# Substitutions in a minibinder against a Microterricola SseB domain protein

The starting design was a 65-residue minibinder, modelled with its β-strands lying across a largely helical patch on an SseB protein N-terminal domain-containing protein from Microterricola.

Target sequence (possibly one domain of the protein): MSAARPATALERAIARAQQGSISPVTLLWTLSASEIVLLGMEKPPAGALPSSPFLLEDGAKTLLALFTHEDRAQPFLEANPATAPVSGMTVLTRLPDGLGIIVNPGSRLGCEIPAASISEFVEELLSTVIEGSDHAARADAHAVGLRPRIASPCTAQLV

Starting binder: SIHLKIDGKIYEINDDDLEVADESKNSEIYYVDLGGHEVIIFVFFVDGDTYKVIVADDEVVARLR

Binder Phe42, Phe44 and Ile54 gathered around target Trp29, with Phe44 also reaching Ser32, Ala33, Met89 and Val129. Binder Glu38 formed salt bridges with target Arg12 and Arg16, and binder Asp58 hydrogen-bonded to target Ser23 and Thr26.

All structures and binding changes here were computed, not measured in a lab. Each trial altered the binder's best version so far, called the parent.

## Trial 1

With valine 53 changed to leucine and valine 60 to isoleucine, the predicted interaction suffered. Position 53, on strand 6, went from grazing target Ala141 and Arg147 to grazing Cys154 and Ala156, while position 60 stayed uninvolved. The binder shifted and gained a salt bridge from its Glu19 to target Arg12, so the contacts do not readily explain the loss.

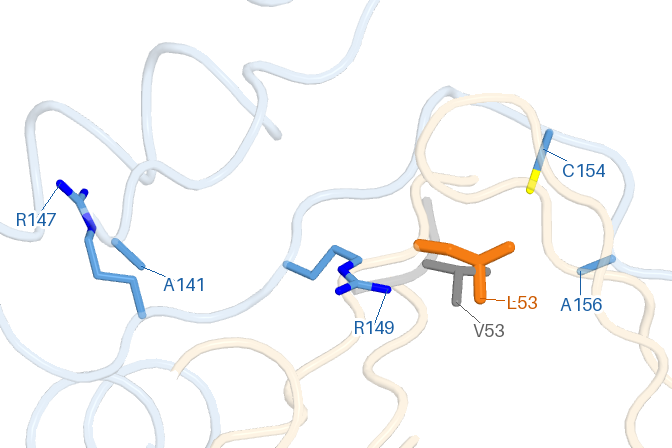
Valine 53 to leucine near target Ala141, Arg147, Cys154 and Ala156, with the old side chain gray, the new one orange and target residues blue. These views use one predicted model apiece and draw its polar contacts as dashes; the discussion ignores those that don't recur across predictions.

## Trial 2

The variant carrying lysine 9 to valine and aspartate 22 to glutamate was predicted to associate far more readily than the parent. Neither residue at position 9 had a stable contact. On strand 3, the longer Glu22 still only brushed target Ala9, Ser34 and Glu35, trading Ala33 for Thr8. The binder docked differently, but these light contacts explain little. This became the parent, with both substitutions carried forward.

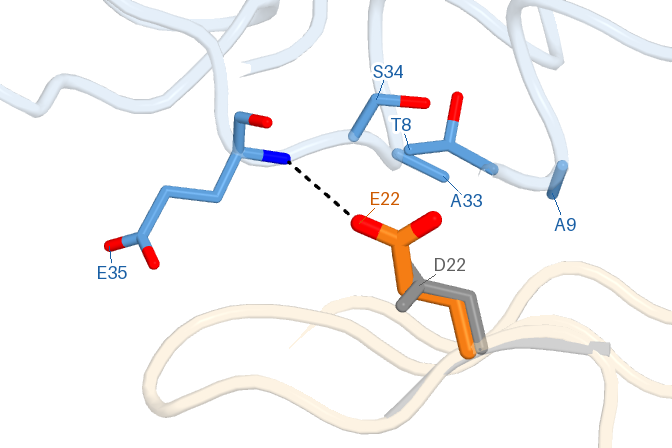
Aspartate 22 to glutamate beside target Thr8, Ala9, Ala33, Ser34 and Glu35.

## Trial 3

With tyrosine 31 to arginine, valine 46 to leucine and valine 55 to glutamate included, the binder was expected to fall far behind the parent. Position 31, on strand 4, stopped packing against target Arg12, plausibly through charge repulsion. In a new orientation, Leu46 left target Met89 for Trp29, Ser32 and Ala33, and Glu55 hydrogen-bonded to Ser23 and Thr26, evidently without compensating.

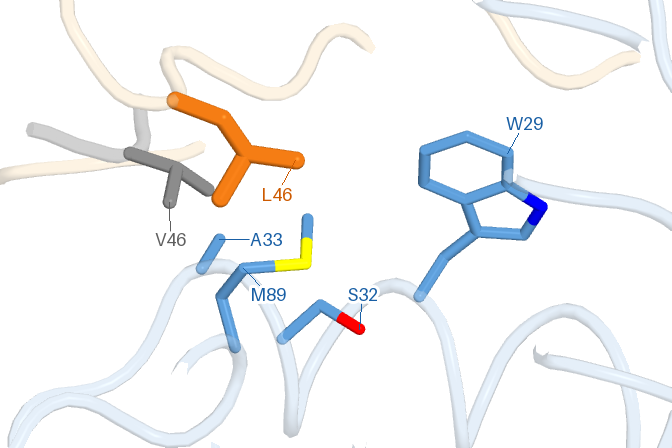
Valine 46 to leucine near target Trp29, Ser32, Ala33 and Met89, with the parent overlaid on the new pose.

## Trial 4

Changing glutamate 23 to lysine and valine 43 to alanine weakened the modelled interaction. Neither original residue held the target, and afterwards only Ala43 grazed target Leu158 in a different docking arrangement. The contacts give no clear cause, though a smaller side chain might support strand 5 less well.

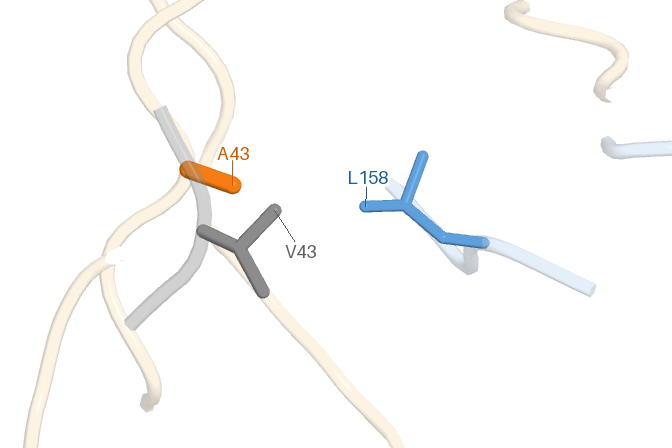
Valine 43 to alanine near target Leu158, with the parent overlaid on the new pose.

## Trial 5

Glutamate 22 to aspartate, glutamate 38 to lysine and phenylalanine 44 to valine gave a variant predicted to associate far less readily. It could not be placed reliably, so its contacts are unknown. Lys38 put a positive charge where the parent paired with target Arg16, and Val44 was probably too small to span the surface around target Trp29 and Met89.

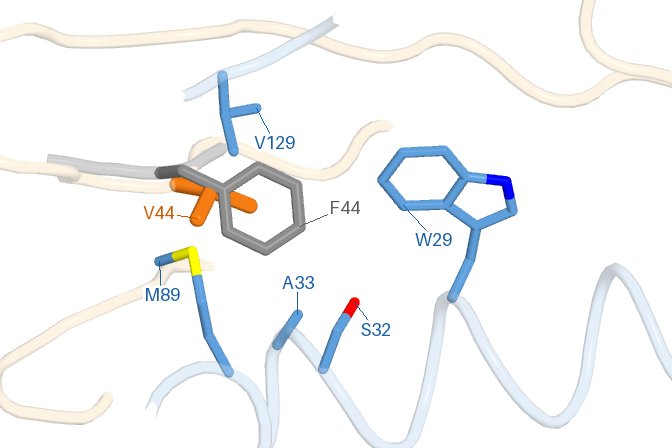
Phenylalanine 44 to valine by target Trp29, Ser32, Ala33, Met89 and Val129, with the variant overlaid on the parent's pose.

## Trial 6

Carrying asparagine 26 to aspartate, glutamate 28 to glutamine and aspartate 58 to serine, the binder was expected to underperform the parent badly. Positions 26 and 28 lost only faint contacts as it reoriented. The likelier cost was in the loop: Asp58 had hydrogen-bonded to target Ser23 and Thr26, whereas the short, neutral serine merely skimmed Ser21 and Ile22.

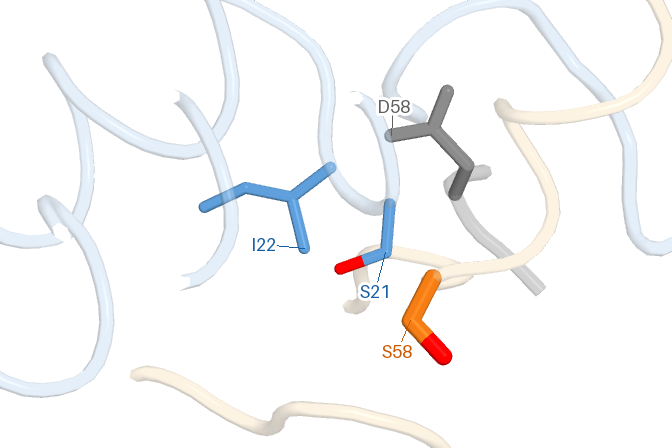
Aspartate 58 to serine near target Ser21 and Ile22, with the parent overlaid on the new pose.

## Trial 7

After alanine 21 to serine, glutamate 28 to histidine and aspartate 58 to glycine, the computed interaction suffered greatly. The binder shifted, Ser21 gained a hydrogen bond to target Arg12, and His28 made no lasting contact. Gly58 reached target Ser23 through its backbone but, lacking a side chain, could not replace the carboxylate's bond to Thr26.

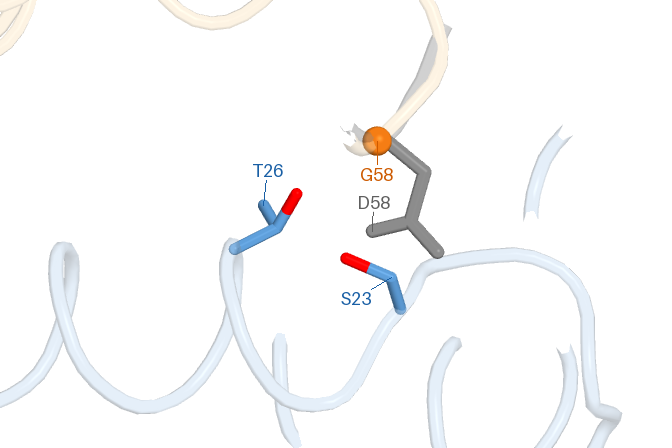
Aspartate 58 to glycine beside target Ser23 and Thr26, with the parent overlaid on the new pose.

## Trial 8

The variant with glutamate 28 to glutamine, glutamate 38 to aspartate and aspartate 58 to glutamate was predicted to bind far less readily. Asp38 kept the salt bridge to target Arg16, but Gln28 and Glu58 lost contact in a new orientation. Since Glu58 retained the charge, the target's Ser23 and Thr26 may also require aspartate's shorter reach.

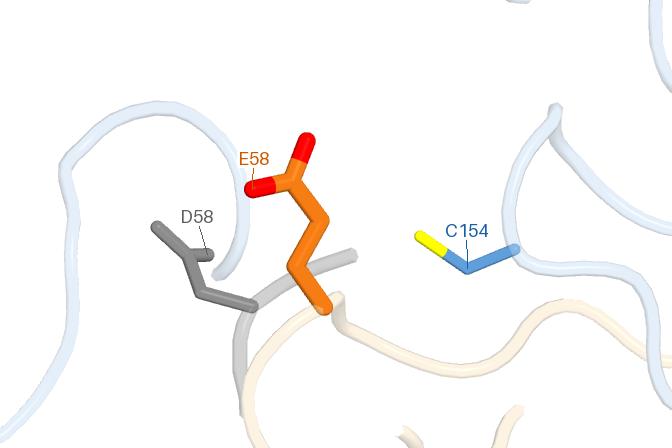
Aspartate 58 to glutamate near target Cys154, with the parent overlaid on the new pose.

## Trial 9

Tyrosine 31 to glutamate, phenylalanine 42 to valine and arginine 63 to serine left the binder's expected affinity far below the parent's. Glu31 replaced packing on target Arg12 with a salt bridge, and Val42 lost target Thr30. On strand 7, Arg63 had paired with target Glu124 and hydrogen-bonded to Thr128; serine instead found the His135 backbone. The shift also brought binder Val55 against target Thr26 and Trp29 and pulled binder Val46 off Met89. The lost ring packing and positive charge probably outweighed the gains.

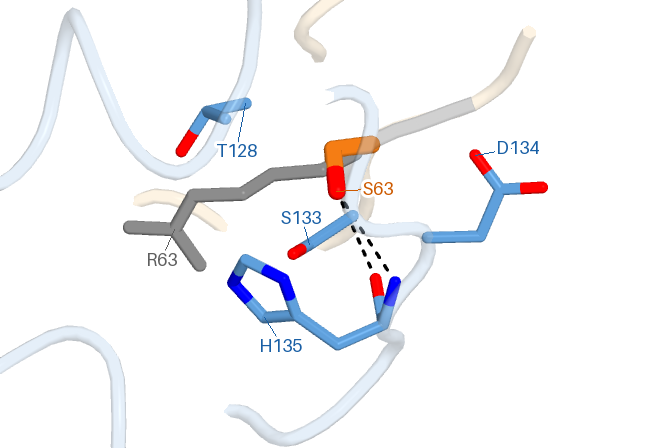
Arginine 63 to serine near target Thr128, Ser133, Asp134 and His135, with the parent overlaid on the new pose.

## Trial 10

With valine 46 to methionine and arginine 63 to histidine, the predicted interaction declined. The binder docked differently, moving position 46 from target Met89 to Val129. Histidine, shorter than arginine and mostly neutral, held neither Glu124 nor Thr128 of the target, a plausible source of the loss.

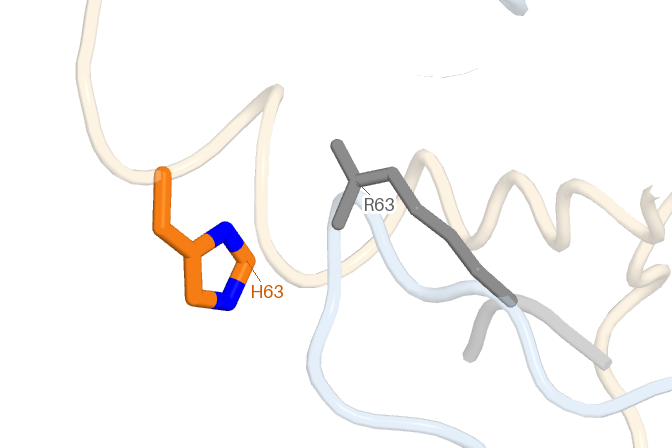
Arginine 63 to histidine, with the parent overlaid on the new pose and no target residue near enough to draw.

## Trial 11

Alanine 21 to valine with aspartate 58 to serine made modelled association much less favorable. In a changed pose, the bulkier Val21 packed against target Ala9, which alanine had only brushed. Ser58 again lacked the hydrogen bonds to target Ser23 and Thr26, suggesting that a small hydrophobic gain could not replace them.

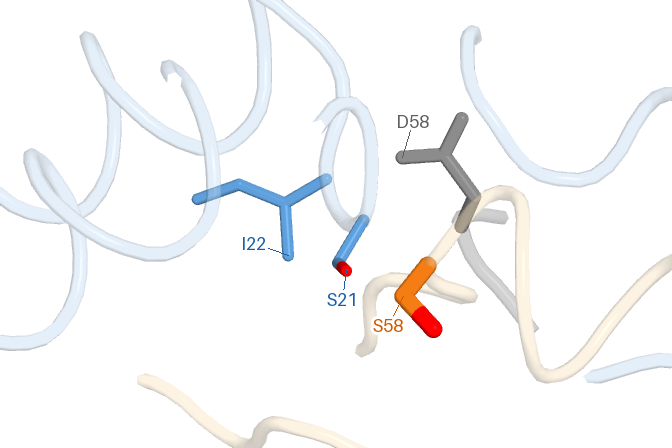
Aspartate 58 to serine beside target Ser21 and Ile22, with the parent overlaid on the new pose.

## Trial 12

With serine 24 to tyrosine and aspartate 58 to histidine in place, the binder was expected to trail the parent by a wide margin. Ser24, on strand 3, had only grazed target Glu35, while tyrosine covered Ala33, Ser34 and Glu35. However, the binder reoriented and His58 lost contact, its ring apparently a poor stand-in for a compact carboxylate.

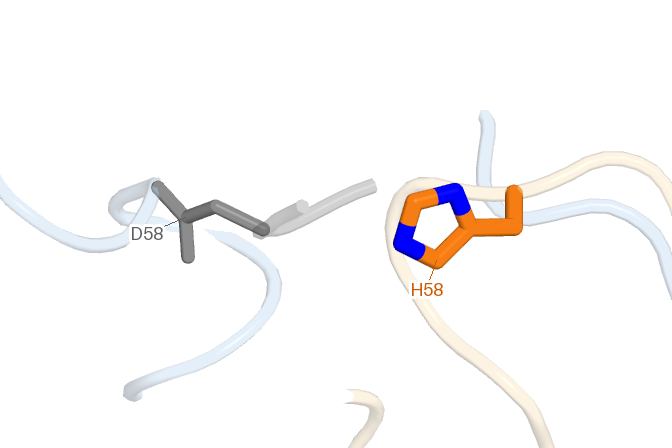
Aspartate 58 to histidine, with the parent overlaid on the new pose and no target residue within drawing range.

## Trial 13

The predicted interaction deteriorated sharply with glutamate 28 to lysine and tyrosine 31 to phenylalanine. In a different pose, Lys28 lost a faint contact with target Ala33, while Phe31 still packed against Arg12 and added Ala9. The missing hydroxyl or the reversed charge could matter, but the contacts do not settle it.

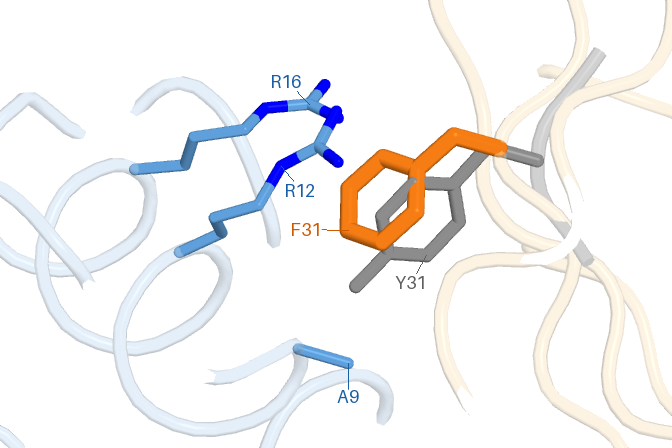
Tyrosine 31 to phenylalanine near target Ala9, Arg12 and Arg16, with the parent overlaid on the new pose.

## Trial 14

The variant combining alanine 21 to isoleucine and phenylalanine 44 to arginine was predicted to associate far less readily. No dependable placement emerged. Ala21 had been peripheral, but Phe44 had lain against target Trp29, Met89 and Val129, where burying a charge would probably be costly.

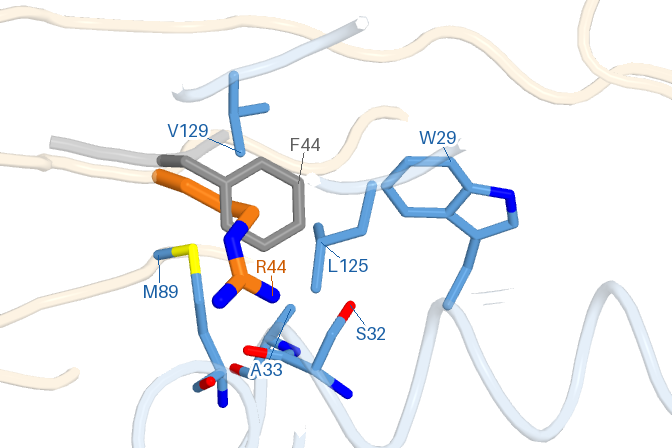
Phenylalanine 44 to arginine by target Trp29, Met89, Leu125 and Val129, with the variant overlaid on the parent's pose.

## Trial 15

Given isoleucine 29 to glutamate and arginine 63 to lysine, the binder was expected to perform far below the parent. Position 29, on strand 4, exchanged packing on target Ala33 for a salt bridge with Arg16. That attraction may have favored the new orientation, in which Lys63 no longer reached target Glu124 or Thr128.

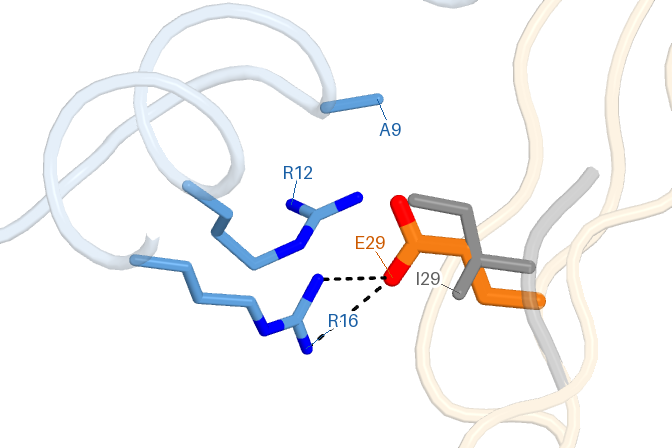
Isoleucine 29 to glutamate near target Ala9, Arg12 and Arg16, with the parent overlaid on the new pose.

## Trial 16

Glutamate 22 to threonine and tyrosine 51 to phenylalanine greatly weakened the computed interaction. Thr22 remained marginal, and position 51, on strand 6, lost its packing against target Val129. As the binder shifted, its Ile29 gained target Thr30 but its Val46 left Met89, suggesting a loosened hydrophobic edge.

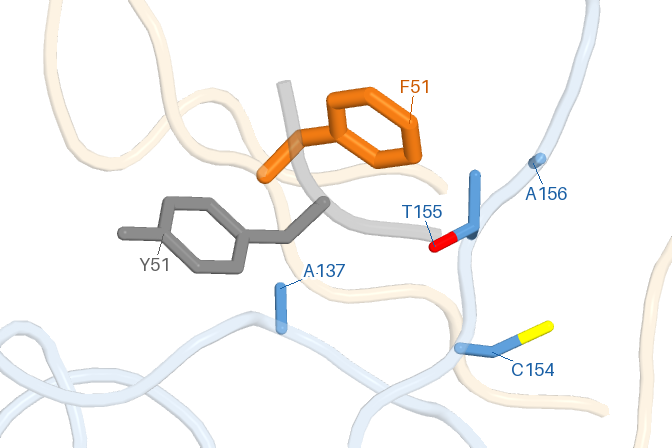
Tyrosine 51 to phenylalanine near target Ala137, Cys154, Thr155 and Ala156, with the parent overlaid on the new pose.

## Trial 17

With glutamate 22 to histidine and arginine 63 to lysine, predicted association fell steeply. His22 replaced light contacts with a hydrogen bond to the target's Ala33 backbone. The binder docked differently, though, and Lys63 made no stable contact, so losing the link to target Glu124 and Thr128 may have outweighed the new bond.

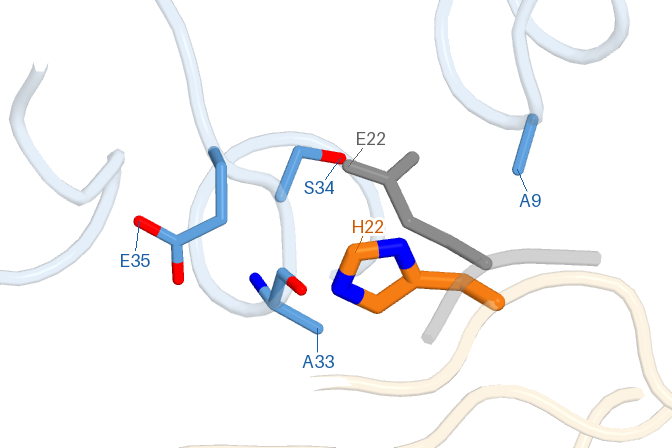
Glutamate 22 to histidine near target Ala9, Ala33, Ser34 and Glu35, with the parent overlaid on the new pose.

## Trial 18

With glutamate 28 to alanine, aspartate 49 to glutamate and arginine 63 to lysine included, the binder was expected to outbind the parent. Ala28 still grazed target Ala33, and position 49 stayed clear of the target. After a shift, Lys63 kept the salt bridge to target Glu124 and the hydrogen bond to Thr128, and packed against both. Lysine had also appeared in two poor variants, so the gain cannot be assigned to it alone. All three substitutions were kept.

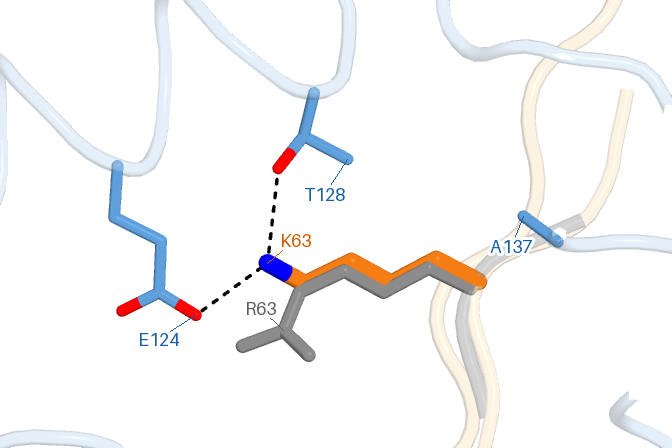
Arginine 63 to lysine beside target Glu124, Thr128 and Ala137, with the parent overlaid on the new pose.

## What this target wants from a binder

The best design came from trial 18, combining its substitutions with those of trial 2. It had a confidently modelled interface and far better predicted binding than the starting design.

Final binder: SIHLKIDGVIYEINDDDLEVAEESKNSAIYYVDLGGHEVIIFVFFVDGETYKVIVADDEVVAKLR

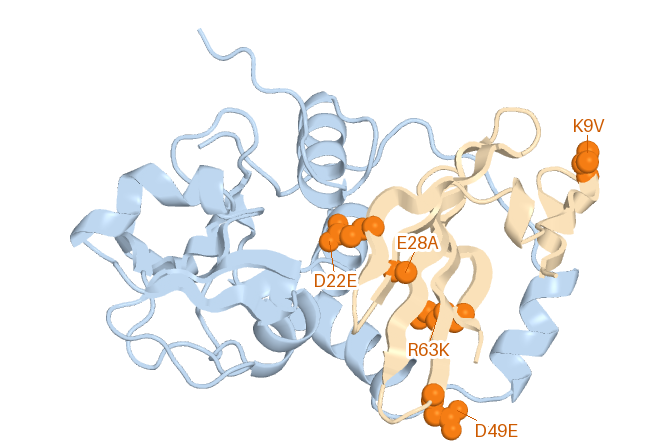
The final complex, with the target pale blue, the binder pale orange and side chains that differ from the start as orange spheres.

No substitution was tested alone, so these preferences are inferences. The predictions favor a hydrophobic center, with binder Phe42, Phe44 and Val53 against target Trp29. Around it, binder Ile29 and Ser27 met target Ala33, Val46 met Met89, and Tyr51 met Val129.

At the edges, they favor aspartate at binder position 58 for target Ser23 and Thr26, an acid at 38 for Arg16, tyrosine at 31 to pack against and hydrogen-bond to Arg12, and a long, positive side chain at 63 for Glu124 and Thr128. Glu22 also seems worth keeping, despite its light contacts.

The predictions argue against replacing Asp58, shrinking either central phenylalanine, putting charge at positions 29 or 44, or facing the target's arginines with positive residues. A new contact elsewhere generally did not rescue a variant that had lost one of these anchors.